The target was a BlaI/MecI/CopY family transcriptional regulator from Clostridia. Its site was a largely helical surface in the C-terminal part of the chain, with hydrophobic side chains bordered by acidic ones.

Target sequence: MSNAKHTITDSEYSIMKILWNSEKKMTVSDVVRALDGNDWTPSTVSTFLQRLLKKNVVSCEKKGNTNLYYPILKQNDYDMSETESFLSKIYKGSVKNLVAALYENKKLSKEDMSELKSMFDLE

The starting design was a three-helix minibinder of 63 residues: SPPSAEIIRRLFDHFMRIAERAVREGTPRETTERYVSRIRELGRPELAELFRAAMRIAERRAQ

In silico complex, binder last:
């Protein structure tokens, strides 16, 4: 029955970030404006919001003729759910293997790698 | 890179996103320590330490 709850694609995550960062419930137009610089049309945004509704991670409130979207899934709950998913896929590894796996991470500077090695007392 | 290495890299990217948001939003230490504790309760203390590392990196980057 409740399949794929909390499984969010990269595109859907972009919308969820906007909803989580908003202090108010948002229309499709509000979300489109927040995605400024993207090629996403209102139709595309509406499609992603409908998928998120079906996944029960957002909800919708009608105000006049307008649908207002807001997240049901809290960002911290999503974060922990994703962490648990990753942990279930990592069966075994020494600290050396952990640091080695991160060595090729293009987003880490030499300073970041030095911090990791220091914290794990490697060398 | 081995498949396990790719999964670890993606986990670390995930941890960095959480850590950077926590720094940006001024999340209390108690809240981030509870996150660490939950990872330890799953039996993965080395990955809990990886999250602590992500927090320290995020703090350094934010100055």

All structures here were predicted, and every verdict on binding was computed from them rather than measured. Each step made replacements in the baseline, the best binder so far.

## Step 1: Position 44

Isoleucine went in place of Arg44, a loop residue hydrogen-bonded to the target's backbone at Leu87 and Ile90. Predicted binding fell sharply, and no reliable pose emerged. Isoleucine's side chain cannot form hydrogen bonds, so the loop probably lost an anchor.

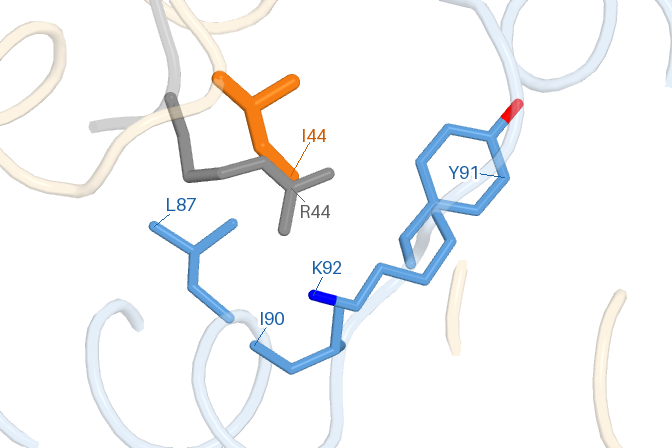
Isoleucine (orange) in place of Arg44 (gray), with target Leu87, Ile90, Tyr91 and Lys92 in blue. Dashes in these pictures mark polar contacts in a single prediction; the description keeps to bonds found in a majority of the models.

## Step 2: Positions 10, 35, 42 and 60

This step put tryptophan in place of both Arg10 and Leu42, serine in place of Tyr35 and tyrosine in place of Arg60. The originals spanned all three helices, touching target residues including Thr83, Phe86, Leu87 and Glu111. By the model, the variant was far less likely to bind. Its placement was uncertain, and no single replacement could be blamed.

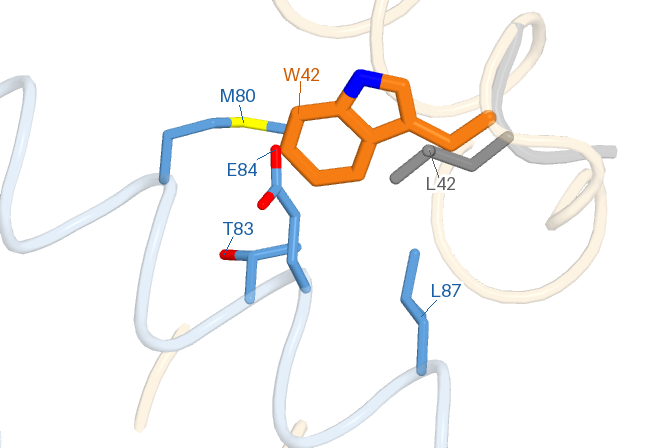
Tryptophan in place of Leu42, overlaid on the earlier pose near target Met80, Thr83, Glu84 and Leu87.

## Step 3: Position 11

In helix 1, isoleucine was tried in place of Leu11, which rested against target Phe86 and Ile90. This was predicted to diminish binding greatly, leaving no dependable pose. Both side chains are hydrophobic, so shape likely mattered: isoleucine branches closer to the backbone.

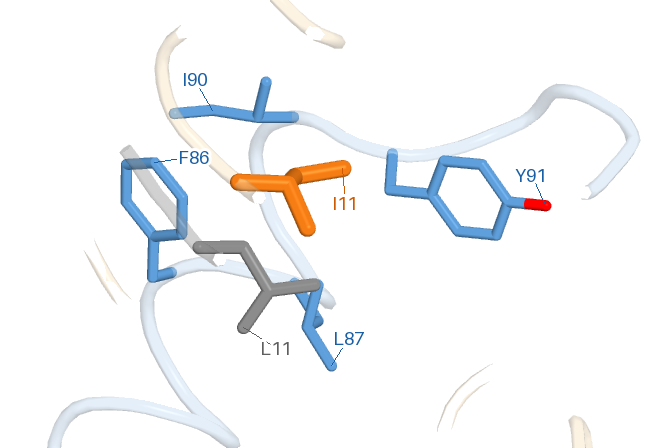
Isoleucine in place of Leu11, beside target Phe86 and Ile90.

## Step 4: Position 60

Glutamine went in place of Arg60, which formed salt bridges from helix 3 to target Glu111 and Asp112. The model rated binding much less likely and could not settle on a pose. A neutral amide was presumably a poor substitute for positive charge beside this acidic patch.

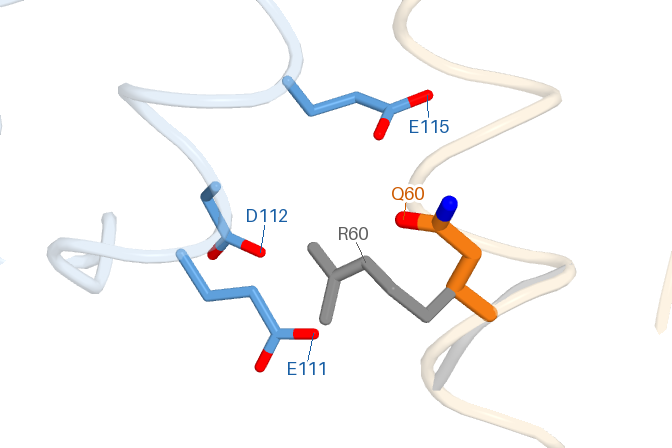
Glutamine in place of Arg60, overlaid on the earlier pose near target Glu111, Asp112 and Glu115.

## Step 5: Position 60 again

Next came isoleucine in place of the same salt-bridging Arg60. Predicted binding diminished. Isoleucine touched target Glu115, but the bridges were gone, as was one from binder Arg38 to target Glu84. Lost charge again seemed responsible, though it did not explain why glutamine fared worse.

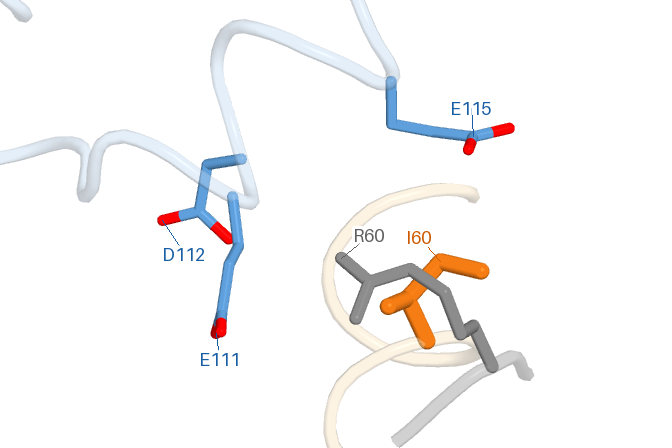
Isoleucine in place of Arg60, with target Glu111, Asp112 and Glu115.

## Step 6: Position 50

Helix 3 received isoleucine in place of Leu50, which lay against target Leu98 and Phe120. The variant was less likely to bind, by the model. Isoleucine kept only the Phe120 contact, suggesting that its shape suited this hydrophobic patch less well.

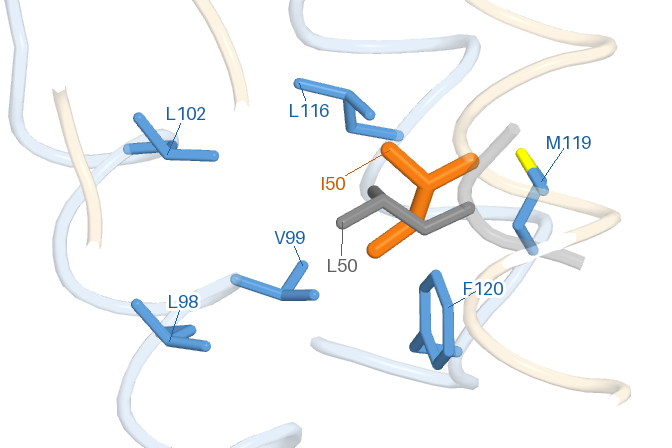
Isoleucine in place of Leu50, near target Leu98 and Phe120.

## Step 7: Position 42

Tyrosine went in place of Leu42, a helix 2 residue touching target Leu87. The replacement was predicted to boost binding and entered the baseline. Tyrosine kept that contact and also reached target Glu84, so its larger ring plausibly covered more surface. Nearby, binder Ile39 gained contact with target Leu87, while binder Tyr35 lost its hydrogen bond to the backbone of target Asp79.

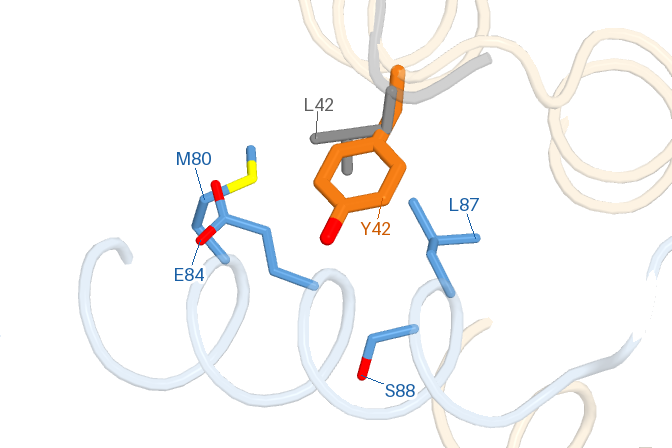
Tyrosine in place of Leu42, beside target Glu84 and Leu87.

## Step 8: Positions 10, 42, 56 and 60

This step combined tyrosine in place of Arg10, glycine in place of Tyr42, lysine in place of Arg56 and histidine in place of Arg60. The first two had touched target Glu84, Phe86 and Leu87, and the others had formed salt bridges to the acidic patch around target Glu115. Modelled binding dropped steeply, with no trustworthy pose. Weaker charge pairing and a flexible glycine within a helix were both possible causes.

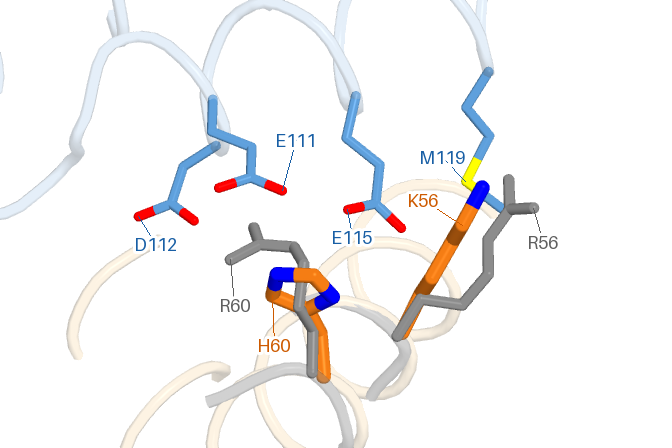
Histidine in place of Arg60 and lysine in place of Arg56, overlaid on the earlier pose near target Glu111, Asp112, Glu115 and Met119.

## Step 9: Position 15

Serine was tried in place of Phe15, whose ring extended from helix 1 to target Thr83. Binding became far less likely, by the model, and the binder's position was unclear. Small, polar serine may have left a gap at the interface or between the binder's own helices.

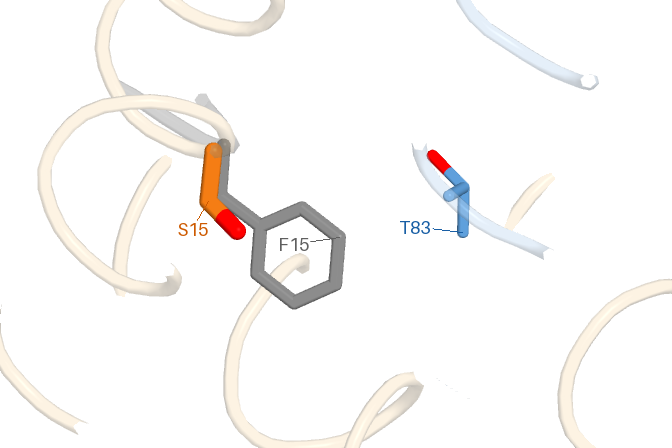
Serine in place of Phe15, overlaid on the earlier pose beside target Thr83.

## Step 10: Positions 5, 11, 21 and 57

Valine went in place of Ala5, glutamine in place of both Leu11 and Arg21, and alanine in place of Ile57. Their target partners had included Ala101, Phe86, Asp79 and Leu116, respectively. Together they were predicted to diminish binding severely, and no firm pose resulted. Step 3 made the loss of Leu11 a suspect, but its share was not isolated.

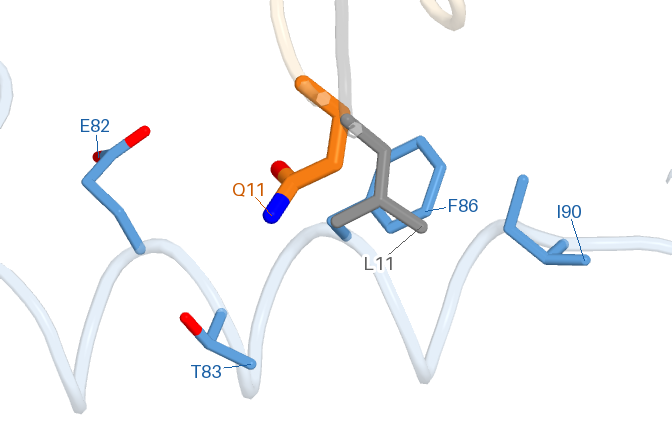
Glutamine in place of Leu11, with target Glu82, Thr83, Phe86 and Ile90.

## Step 11: Position 35

Helix 2 received phenylalanine in place of Tyr35, which touched target Met80 and hydrogen-bonded to target Thr83. The model judged this variant more likely to bind, making it the baseline. The ring now lay against target Asp79, Met80 and Thr83. The hydroxyl was apparently dispensable, perhaps because its hydrogen bond did not repay the cost of shedding water.

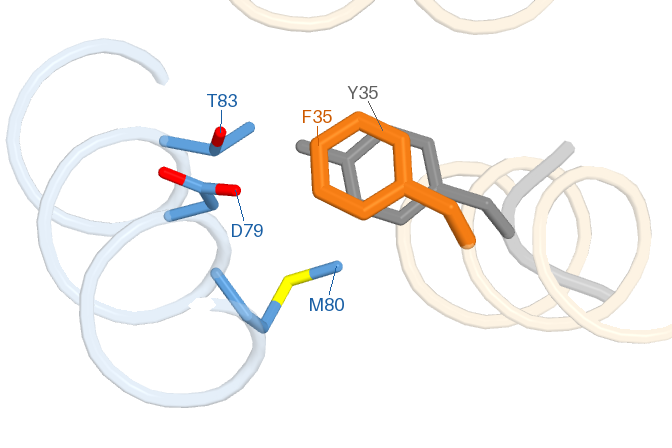
Phenylalanine in place of Tyr35, with target Asp79, Met80 and Thr83.

## Step 12: Positions 18, 39, 44 and 47

The replacements were proline in place of Ile18, histidine in place of Ile39, serine in place of Arg44 and aspartate in place of Leu47. The originals had contacted target residues including Asp79, Thr83, Ile90 and Leu98, respectively. Predicted binding was much weaker, with no credible pose. Proline may have distorted helix 1, aspartate may have buried a charge, or serine may have been too short to anchor the loop.

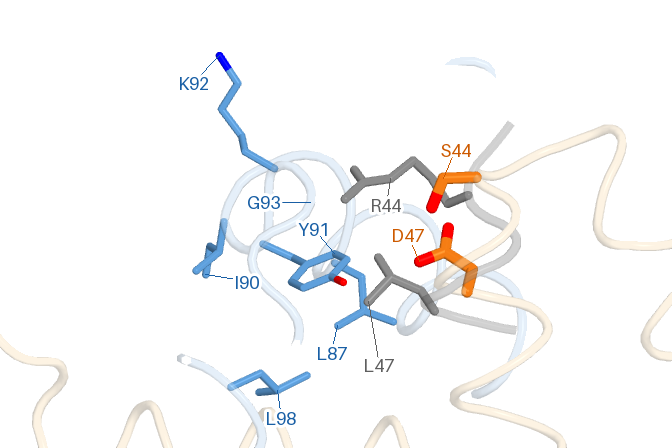
Aspartate in place of Leu47 and serine in place of Arg44, near target Leu87, Ile90 and Leu98.

## Step 13: Positions 39, 42, 49 and 57

Valine went in place of both Ile39 and Ile57, methionine in place of Tyr42 and arginine in place of Glu49. These positions had met target Leu87 from helix 2 and target Leu116 and Phe120 from helix 3. The result was far less likely to bind, by the model. With no reliable contacts to inspect, a cumulative loss of packing was only a guess.

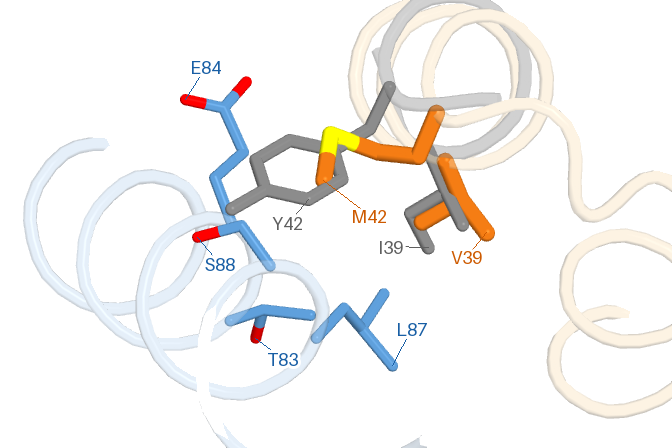
Methionine in place of Tyr42 and valine in place of Ile39, near target Thr83, Glu84 and Leu87.

## Step 14: Positions 18, 21, 35 and 44

This step put lysine in place of Ile18, leucine in place of both Arg21 and Phe35, and glutamine in place of Arg44. The first three had gathered around target Asp79, while Arg44 held the target's backbone. Computed binding declined greatly, and the pose was unresolved. Losing either arginine's polar contacts could have contributed.

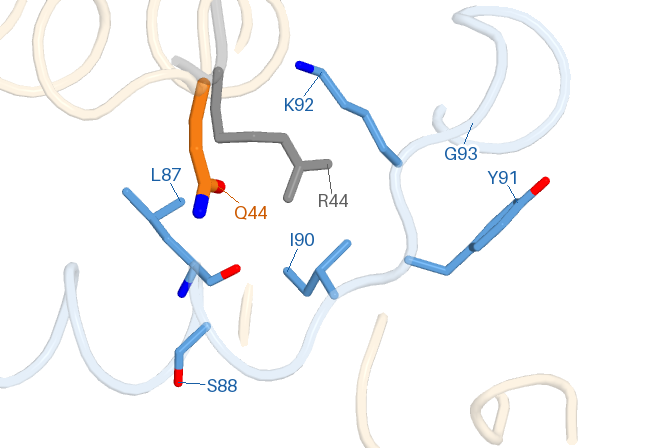
Glutamine in place of Arg44, overlaid on the earlier pose near target Leu87, Ile90 and Lys92.

## Step 15: Positions 4, 5, 8 and 15

Asparagine went in place of Ser4, proline in place of Ala5, valine in place of Ile8 and tryptophan in place of Phe15. Ser4 had no lasting partner, Ala5 and Ile8 met the hydrophobic patch around target Ala101, and Phe15 touched target Thr83. The set was predicted to boost binding, and all four joined the baseline.

Tryptophan hydrogen-bonded to target Thr83, which binder His14 released, and reached target Leu87. Valine kept target Leu98, Ala101 and Leu102 but lost Ile90. Proline only grazed target Ala101, and asparagine made no steady contact. Tryptophan's larger ring and NH donor offered a plausible explanation, but it was never tested alone.

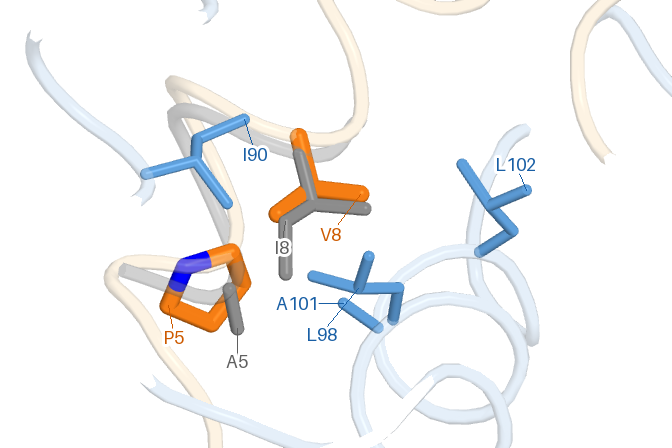
Valine in place of Ile8 and proline in place of Ala5, with target Ile90, Leu98, Ala101 and Leu102.

## Step 16: Positions 1, 8, 10 and 47

The variant carried aspartate in place of Ser1, alanine in place of both Val8 and Leu47, and glutamine in place of Arg10. Ser1 had no steady partner, Arg10 touched target Phe86, and the other two met the leucines around target Leu98. By the model, binding became less likely. Glutamine preserved its contact, but Ala8 retained only target Leu98 and Ala47 scarcely reached the target, pointing to lost hydrophobic bulk as a possible cause.

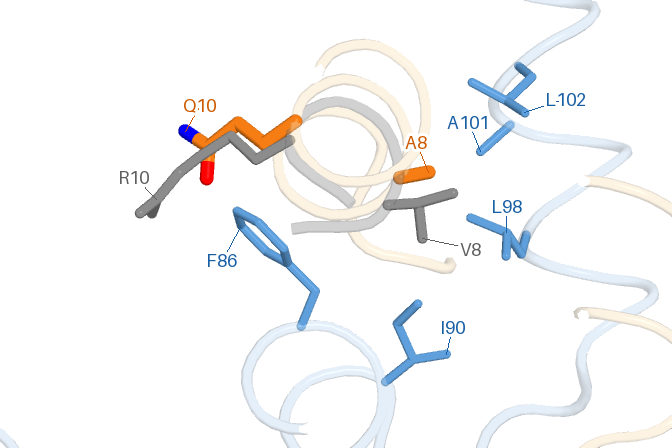
Alanine in place of Val8 and glutamine in place of Arg10, near target Phe86, Leu98 and Leu102.

## Step 17: Position 46

Glycine went in place of Glu46, which touched target Val95 from early in helix 3. A large loss of binding was predicted, without a dependable pose. That modest contact hardly explained it; glycine may instead have loosened the helix.

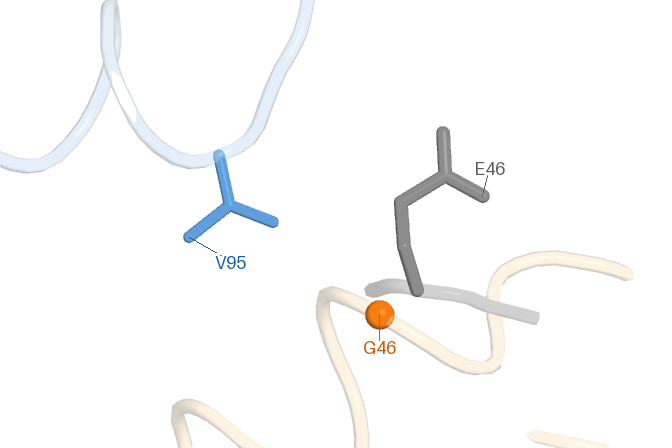
Glycine in place of Glu46, beside target Val95.

## Step 18: Position 53

Leucine was tried in place of Ala53, which faced target Met119 from helix 3. It was predicted to diminish binding, even though leucine also reached target Glu115 and Leu116. Distant contacts disappeared, including binder Trp15 with target Leu87, suggesting that the added bulk shifted the binder.

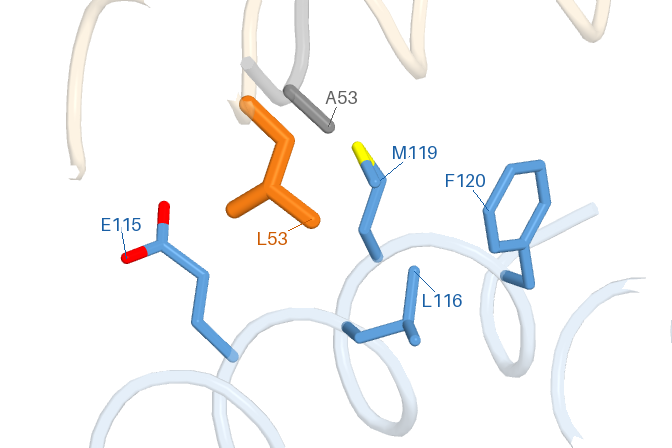
Leucine in place of Ala53, with target Glu115, Leu116, Met119 and Phe120.

## The resulting design

The best design combined steps 7, 11 and 15 and was, by the model, far more likely to bind than the start. It carried Asn4, Pro5, Val8, Trp15, Phe35 and Tyr42.

Final sequence: SPPNPEIVRRLFDHWMRIAERAVREGTPRETTERFVSRIREYGRPELAELFRAAMRIAERRAQ

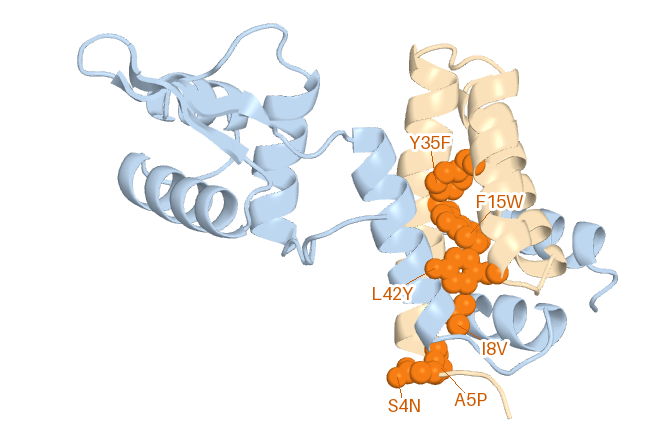
The final complex, with the target pale blue, the binder pale orange and side chains that differ from the start as orange spheres.

## What this target wanted

The predictions favored a closely fitted hydrophobic face against target Phe86, Leu87, Ile90, Leu98 and Phe120. On the binder, that meant leucine rather than isoleucine at 11 and 50, and probably more bulk than alanine at 8 and 47. Aromatic rings suited the target helix from Asp79 to Leu87: phenylalanine at binder position 35, tyrosine at 42 and a large ring at 15.

The favored polar anchors were binder Arg44, against the target's backbone, and binder Arg60, against target Glu111, Asp112 and Glu115. The predictions argued against removing either arginine, putting glycine at helical position 46, or enlarging binder Ala53 to leucine, which gained local contacts while others were lost.